Nanobody edits against a Pelagophyceae Rieske domain-containing protein

The target was a Rieske domain-containing protein from Pelagophyceae, possibly a single domain of it: MIFLGLTLLLAKGSSALAARSDIPRRSCAAAAAFVATKAQGATVQATDRKGAPVVASQWESAHNNGRTDLVAGLDGEPYILLTDDTGKLTEYALRAECTHLGCLVGPWDSARNRFVCPCHGSEYDRTGKVLRGPAPQSLKLAKVEVDDNDFVSLSTWIEPDFRV

The starting nanobody, numbered sequentially like the target: QVQLQESGGGLVQAGGSLRLSCAASGSISGALKLGWYRQAPGKQRELVAAILIHGTTSYANSVKGRFTISRDNAANTVYLQMNSLKPEDTAVYYCNVFIVRRGRSGQEYWGQGTQVTVSS

The predicted pose of the binder on its target:
């Protein structure tokens, strides 16, 4: 699965953890962790096929023609990254798991203006909105984040579904 | 923060046309959804037309073929061209913009509305 990158980052960011461990107020520390900062949704650094971090500017340059690509994202599952009309990564990514029976949705088909699932022909638009069954629902969204080092992360979509 | 101002509403006879404009005080180029909603007296607000990021449009069944949503990102403006108007189209029309920015919660913005009245 995928969480190895997060584990390494947590080890390197130990200065914040060290500060907390140096103050052994267990009930306070537990309460602070509970109140925290730990209530944030899941966030995972996106990785390519080789397990390397995805660098936003490099990815955008490689996909400036509107092509999409898969990255490993939330829960280690494949997500589709894509660009807006200006060639920048969109603020959302799409879980590539077809909502019919879980097949991997194919790449963007520019001639059809669709994502097409090869198993049973479900079709989705570029926002992942379902256009044709048998898939019963739109593709799941994730939020795209880019950190100060230009690395792409995916987090749980907690926003309204704008496709309805 | 984005402020939206609708214009172009008014009184028109059935069969006529109006073009609504929605001027935004900030950039709408990255918006995930731009929409027009309407609310008739005593009714719930309903989606009339939407344009998603990448240009996909959708329309309520009652307006398909008569209304066209469009955008001008350079002017930060959303339009609704309304043709073949019917008395049933009488409502206050609201512009809506949904934006998600990295590191922030998504933001939904609404205009104050413009009245469209279609006389029979």
């Amino acid at each position: 699965m995928i969480f190895l990158g997060l584990t390494l980052l947590l080890a390197k960011g130990s200065s914040a953890l060290a500060a907390r461990s140096d103050i052994p107020r267990r009930s306070c520390a537990a309460a602070a962790a509970f109140v925290a900062t730990k209530a944030q949704g899941a966030t995972v650094q996106a990785t390519d096929r080789k397990g390397a971090p995805v660098v936003a500017s490099q990815w955008e340059s490689a996909h400036n023609n509107g092509r999409t690509d898969l990255v490993a994202g939330l829960d280690g599952e494949p997500y589709i990254l894509l660009t807006d009309d200006t060639g920048k990564l969109t603020e959302y990514a799409l879980r590539a798991e077809c909502t019919h029976l879980g097949c991997l949705v194919g790449p963007w088909d520019s001639a059809r203006n669709r994502f097409v699932c090869p198993c049973h022909g479900s079709e989705y638009d570029r926002t992942g909105k379902v256009l044709r069954g048998p898939a019963p629902q739109s593709l799941k969204l994730a939020k795209v984040e880019v950190d100060d080092n230009d690395f792409v992360s995916l987090s749980t979509w907690i926003e309204p579904d704008f496709r309805v | 923060q984005v402020q939206l101002q609708e214009s172009g509403g008014g009184l028109v006879q059935a069969g006529g046309s109006l073009r609504l404009s929605c001027a935004a005080s900030g950039s709408i180029s990255g918006a995930l959804k731009l929409g027009w909603y309407r609310q008739a007296p005593g009714k719930q607000r309903e989606l009339v037309a939407a344009i998603l990021i990448h240009g996909t449009t959708s329309y309520a069944n009652s307006v398909k073929g008569r209304f066209t949503i469009s955008r001008d990102n350079a002017a930060n403006t959303v339009y609704l061209q309304m043709n073949s108007l019917k008395p049933e189209d009488t409502a206050v029309y609201y512009c809506n913009v949904f934006i998600v920015r990295r590191g922030r919660s998504g933001q939904e913005y609404w205009g104050q509305g413009t009245q469209v009245t279609v006389s029979s």

All structures and outcomes here were computed, and none was confirmed by experiment.

Round 1 made the edits L32V and S105N in the starting design, the initial reference. In CDR1, Leu32 had rested against the target's Tyr92, Trp157 and Phe162, while Ser105 in CDR3 had only grazed Lys143 and Glu159. The result was a large predicted loss, and the edits were dropped. The variant could not be placed reliably on the target. Valine may have been too short to reach the aromatic rings, though its effect was not separated from that of S105N.

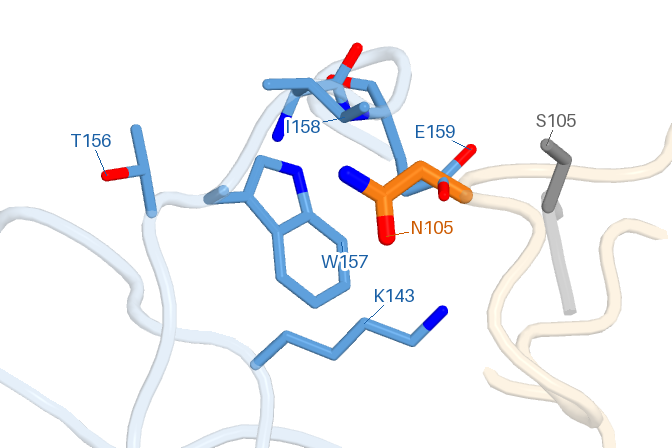
S105N (old side chain gray, new orange) is overlaid on the earlier pose near target Lys143 and Glu159 (blue). Each close-up shows one of several predicted models, with close polar atoms joined by dashes; only those that persist from model to model count as bonds in the text.

Round 2 combined H54F and S58E in CDR2 with F98Y in CDR3. His54 had lain against the target's Asp84 and Arg126 and hydrogen-bonded to Tyr92, Ser58 had brushed Lys129, and Phe98 had contacted Pro160 and Phe162. This variant was predicted to bind far better and became the reference. Phe54 traded the hydrogen bond for packing against the target's Thr90, Glu58 formed a salt bridge with Lys129, and Tyr98 kept Phe162 but left Pro160. The nanobody's Lys33 also gained a hydrogen bond to the target backbone at Val164. The charge pair and the larger, less polar ring at 54 were both plausible contributors.

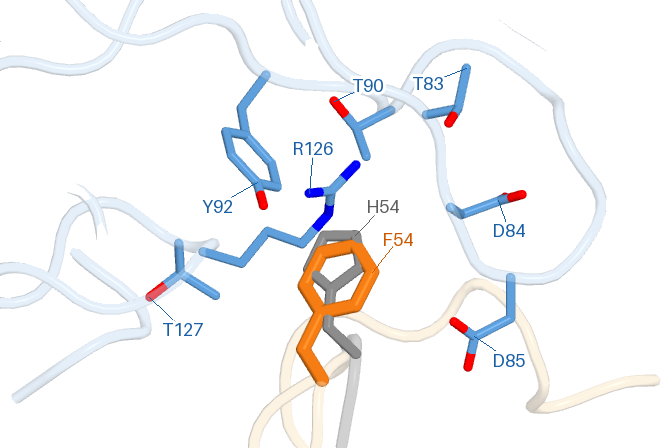
H54F is shown with target Asp84, Thr90, Tyr92 and Arg126.

Round 3 paired L32V with Y98N. Leu32 had sat against the target's aromatic cluster of Tyr92, Trp157 and Phe162, and Tyr98 had shared Phe162. The pair ranked far lower and was discarded. No dependable binding arrangement emerged, perhaps because both edits withdrew nonpolar surface from around the same target ring.

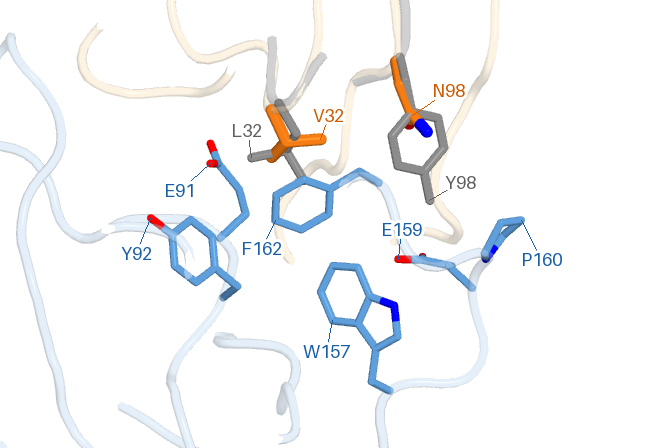
L32V and Y98N appear with target Tyr92, Trp157 and Phe162.

Round 4 tried K33I and V100W. Lys33 in CDR1 had packed against the target's Phe162 and bonded to the Val164 backbone, and Val100 in CDR3 had touched Glu91 and Trp157. The variant came out far behind in the prediction, leaving the reference unchanged. Its position on the target was uncertain. Isoleucine could not supply lysine's side-chain hydrogen bond, and tryptophan may have been too bulky for the space at 100.

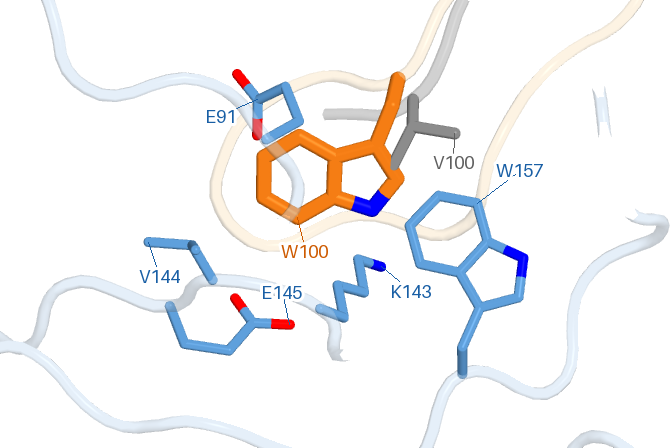
V100W is overlaid on the earlier pose beside target Glu91, Lys143 and Trp157.

Round 5 introduced I53Q in CDR2 and R102E in CDR3. Ile53 had hardly reached the target's Thr127. Arg102 had been extensively engaged, with a salt bridge and backbone hydrogen bond to Glu91, a bond to the Leu89 backbone, and packing along Glu91 and Val144 through Val146. A much weaker binder was expected, so neither edit was kept. Gln53 made only glancing contacts, and Glu102 held no consistent contact at all. Placing a negative charge near the target's Glu91 and Glu145 was the likelier cause.

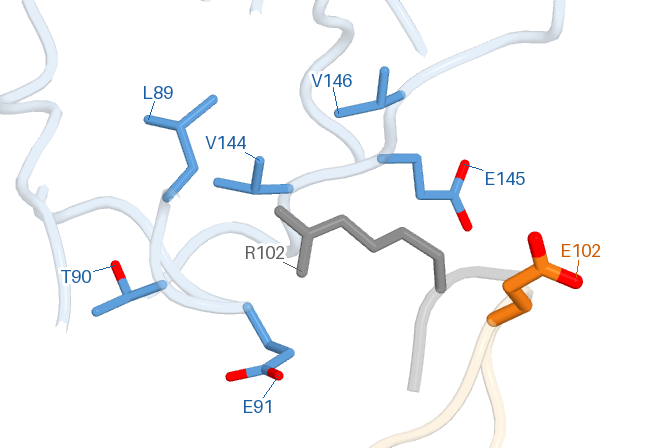
R102E is drawn with target Leu89, Glu91 and Glu145.

Round 6 brought together L32T, F54Y and R102V. Leu32 had contacted the target's aromatic cluster, Phe54 had lain on Asp84, Thr90 and Arg126, and Arg102 had held the region around Glu91. The reference stayed, as the prediction showed a large loss. Without a trustworthy pose the cause remained open. Valine lacked arginine's reach and charge, and threonine was shorter and more polar than leucine, so the result said little about tyrosine at 54.

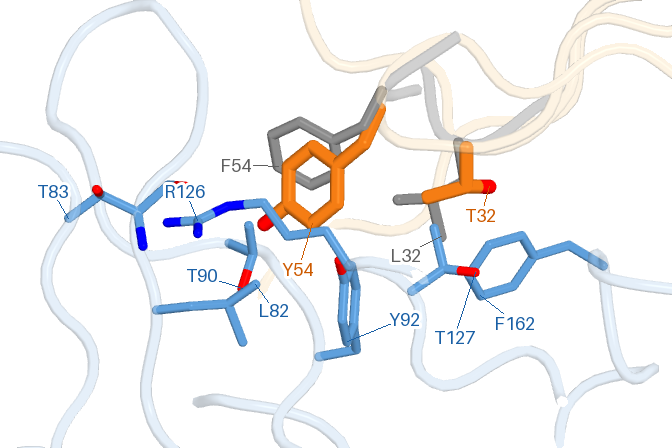
F54Y and L32T are overlaid on the earlier pose near target Tyr92, Arg126 and Phe162.

Round 7 tested K33Y with F54D. Lys33 had engaged the target's Phe162 and Val164, and Phe54 had covered Asp84, Thr90 and Arg126. Predicted to bind far worse, the variant was set aside. It had no well-defined placement. Aspartate removed the ring and brought negative charge toward the target's Asp84, which may have outweighed any attraction to Arg126, though K33Y could also have contributed.

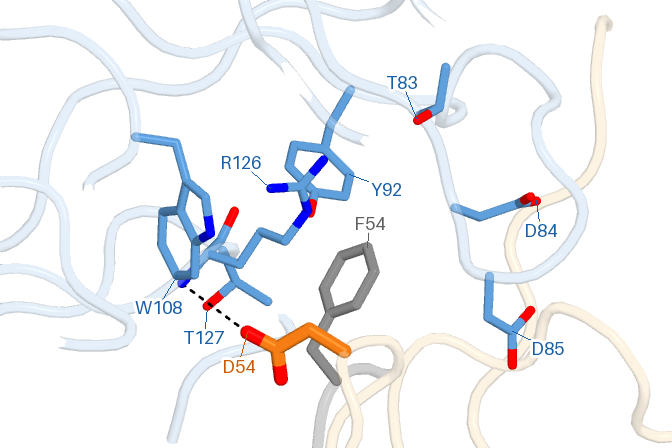
F54D is shown with target Asp84, Asp85 and Arg126.

Round 8 made E58D and G106A. Glu58 had been paired with the target's Lys129, and Gly106 in CDR3 had hydrogen-bonded through its backbone to Glu159. These edits came out ahead in the prediction and were carried forward. Asp58 preserved the salt bridge, while Ala106 kept the backbone bond and added packing against Glu159. The nanobody's Tyr98 gained a hydrogen bond to the target's Pro160 backbone, although Leu32 lost Trp157 and Lys33 lost its bond to Val164. The added methyl may have filled a small gap or steadied the loop, but neither edit was tested alone.

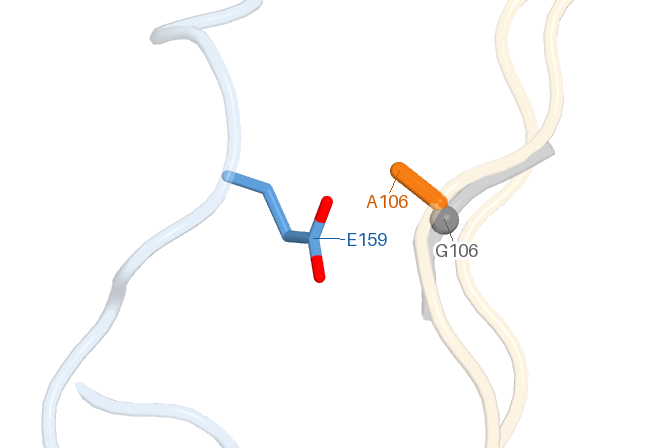
G106A appears beside target Glu159.

Round 9 combined the framework edit L34K with V100L and R101Y in CDR3. Leu34 had made no lasting target contact, Val100 had touched Glu91 and Trp157, and Arg101 had bonded through its backbone to Lys143. A predicted gain made this the new reference. Leu100 extended its packing to the target's Lys143 and Glu159, and Tyr98 now also packed against Pro160. Lys34 remained out of contact, Tyr101 only skimmed Lys143, and Arg102 lost its backbone bond to Glu91. Leucine's longer reach was the most visible explanation, and the contacts suggested no benefit from the other edits.

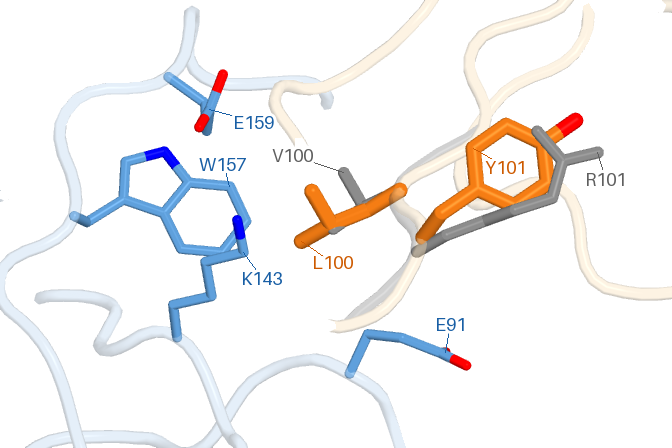
V100L and R101Y are drawn with target Glu91, Lys143, Trp157 and Glu159.

Round 10 tried K33R, Y98H and L100P. Lys33 had leaned on the target's Phe162, Tyr98 had engaged Pro160 and Phe162, and Leu100 had spanned Glu91, Lys143, Trp157 and Glu159. The variant ranked far lower and was not kept. Arg33 added backbone-directed hydrogen bonds to the target's Phe162 and Val164, but His98 retained only Phe162, Pro100 retained only Glu91, and Ala106 stopped packing on Glu159. The losses along CDR3 probably outweighed anything the arginine offered.

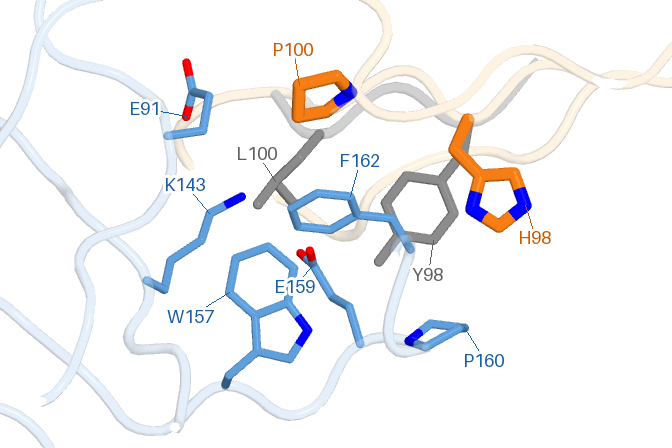
L100P and Y98H are shown with target Glu91, Trp157, Pro160 and Phe162.

Round 11 made D58N and Y98D. Asp58 had formed the salt bridge to the target's Lys129, and Tyr98 had packed against Pro160 and Phe162 while bonding to the Pro160 backbone. This was expected to be a far weaker binder, and the reference stood. Asn58 reached Lys129 with only a neutral hydrogen bond, and Asp98 had no stable partner. A short acid was probably a poor match for the nonpolar rings, and losing the charge pair may have added to the cost.

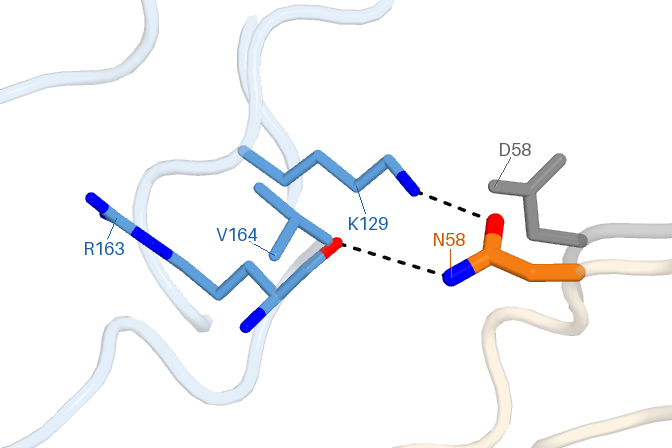
D58N appears with target Lys129, Arg163 and Val164.

Round 12 grouped L32I, K33Q and Y98D. All the original residues had touched the target's Phe162, with Leu32 also on Tyr92 and Tyr98 also on Pro160. The edits gave a large predicted loss and were abandoned. No convincing pose was found, plausibly because the whole enclosure around Phe162 changed at once.

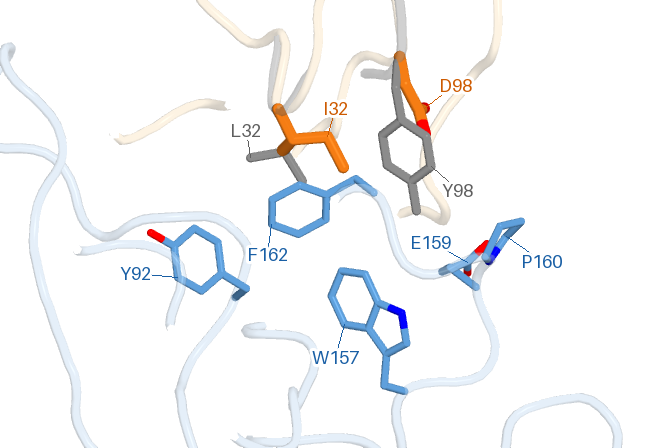
L32I and Y98D are overlaid on the earlier pose near target Tyr92, Pro160 and Phe162.

Round 13 applied L32I, L100G and R102G. Leu32 had met the target's Tyr92 and Phe162, and Leu100 had lain across Glu91, Lys143, Trp157 and Glu159. Arg102 had bonded to the backbone of Leu89 and Thr90 and packed against Glu91 and Val144. In the prediction this variant fell far behind the reference, which was retained. Its placement was unreliable. The glycines removed well-engaged side chains and probably made CDR3 more flexible as well.

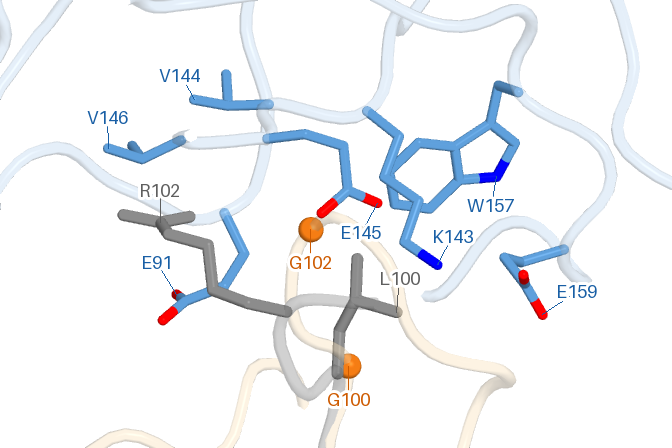
R102G and L100G are overlaid on the earlier pose by target Glu91, Val144 and Trp157.

Round 14 paired K33V with R102K. Lys33 had rested on the target's Phe162, and Arg102 had reached the backbone of Leu89 and Thr90. The variant was predicted to bind much worse and was dropped. It did not settle into a credible pose despite keeping the charge at 102. Lysine may have been unable to reproduce arginine's spread of hydrogen bonds, or valine may have been too short at 33.

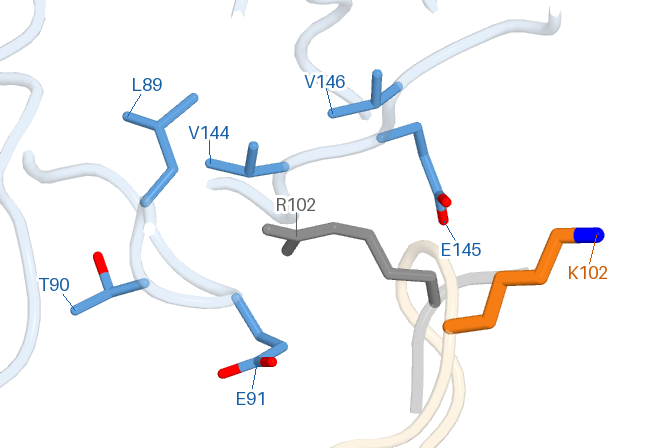
R102K is overlaid on the earlier pose near target Leu89, Thr90 and Glu91.

Round 15 combined F54A, T56S and Y98F. Phe54 had contacted the target's Asp84, Thr90 and Arg126, Thr56 in CDR2 had hydrogen-bonded to Asp125, and Tyr98 had engaged Pro160 and Phe162. A large predicted loss left the reference in place. Ser56 kept its bond, but Ala54 touched only Arg126, and Phe98 packed as before without the hydrogen bond to Pro160. The nanobody's Leu52 also lost Thr127, and Asp58 lost its salt bridge to Lys129. Removing the ring at 54 may have loosened CDR2 as a whole.

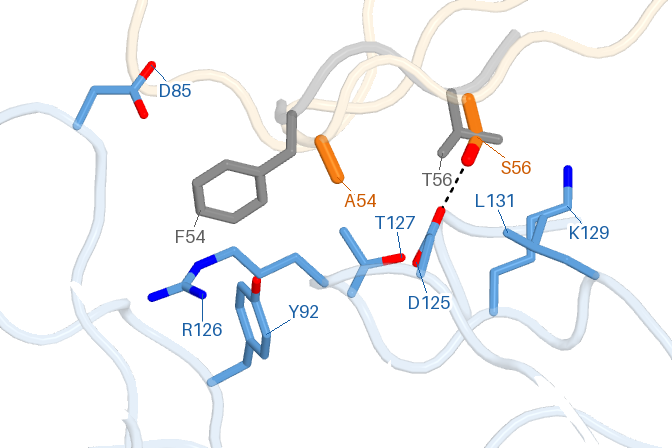
F54A and T56S are shown with target Asp125, Arg126, Thr127 and Lys129.

Round 16 tested K33F, F54D and S105K. Lys33 had touched the target's Phe162, Phe54 had sat against Asp84, Thr90 and Arg126, and Ser105 had lightly met Lys143 and Glu159. The variant ranked far lower and was discarded. Its pose was unresolved, as in round 7, which also combined an aromatic residue at 33 with aspartate at 54. Either shared feature could have been responsible.

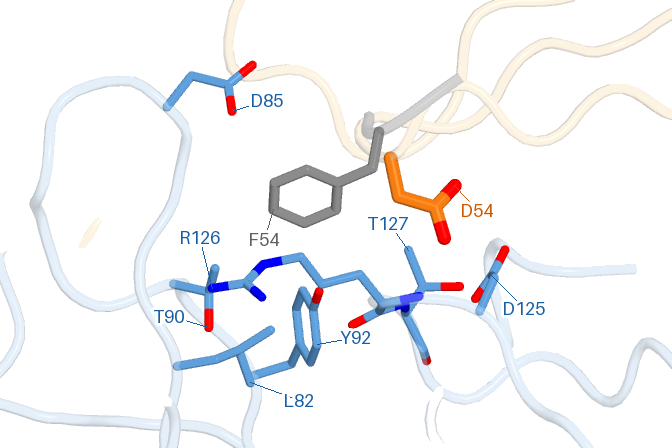
F54D is overlaid on the earlier pose near target Thr90, Asp125 and Arg126.

The best design came from round 9 and carried L34K, H54F, S58D, F98Y, V100L, R101Y and G106A. It had a confidently modelled interface and was predicted to bind far better than the start.

Its sequence was: QVQLQESGGGLVQAGGSLRLSCAASGSISGALKKGWYRQAPGKQRELVAAILIFGTTDYANSVKGRFTISRDNAANTVYLQMNSLKPEDTAVYYCNVYILYRGRSAQEYWGQGTQVTVSS

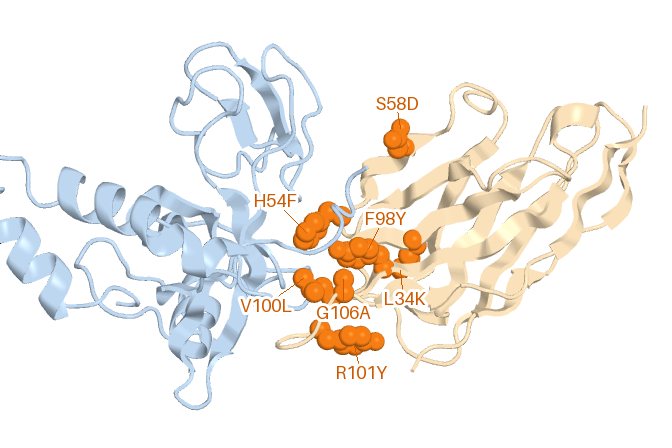
The final complex is shown with the target pale blue, the nanobody pale orange and side chains differing from the start as orange spheres.

The predictions favored surrounding the target's Phe162 with the nanobody's Leu32, Lys33, Leu52 and Tyr98, whose hydroxyl could also reach the Pro160 backbone. In CDR2 they favored phenylalanine at 54 against the target's Asp84, Thr90 and Arg126, a hydroxyl at 56 for Asp125, and an acid at 58 for Lys129. In CDR3 they favored a medium hydrophobic side chain such as leucine at 100 beside the target's Trp157, arginine at 102 between Glu91 and the Leu89 and Thr90 backbone, and alanine at 106 against Glu159. The backbone of the nanobody's Gly103 and Arg104 completed the interface by bonding to the target's Glu145 and Lys143.

The predictions disfavored variants with beta-branched residues at 32, any tested replacement of Lys33 or Arg102, alanine or aspartate at 54, small polar residues at 98, or glycine, proline or tryptophan at 100. Since every round changed several positions, these preferences were inferred from combinations and contacts, and no edit was shown to be responsible alone.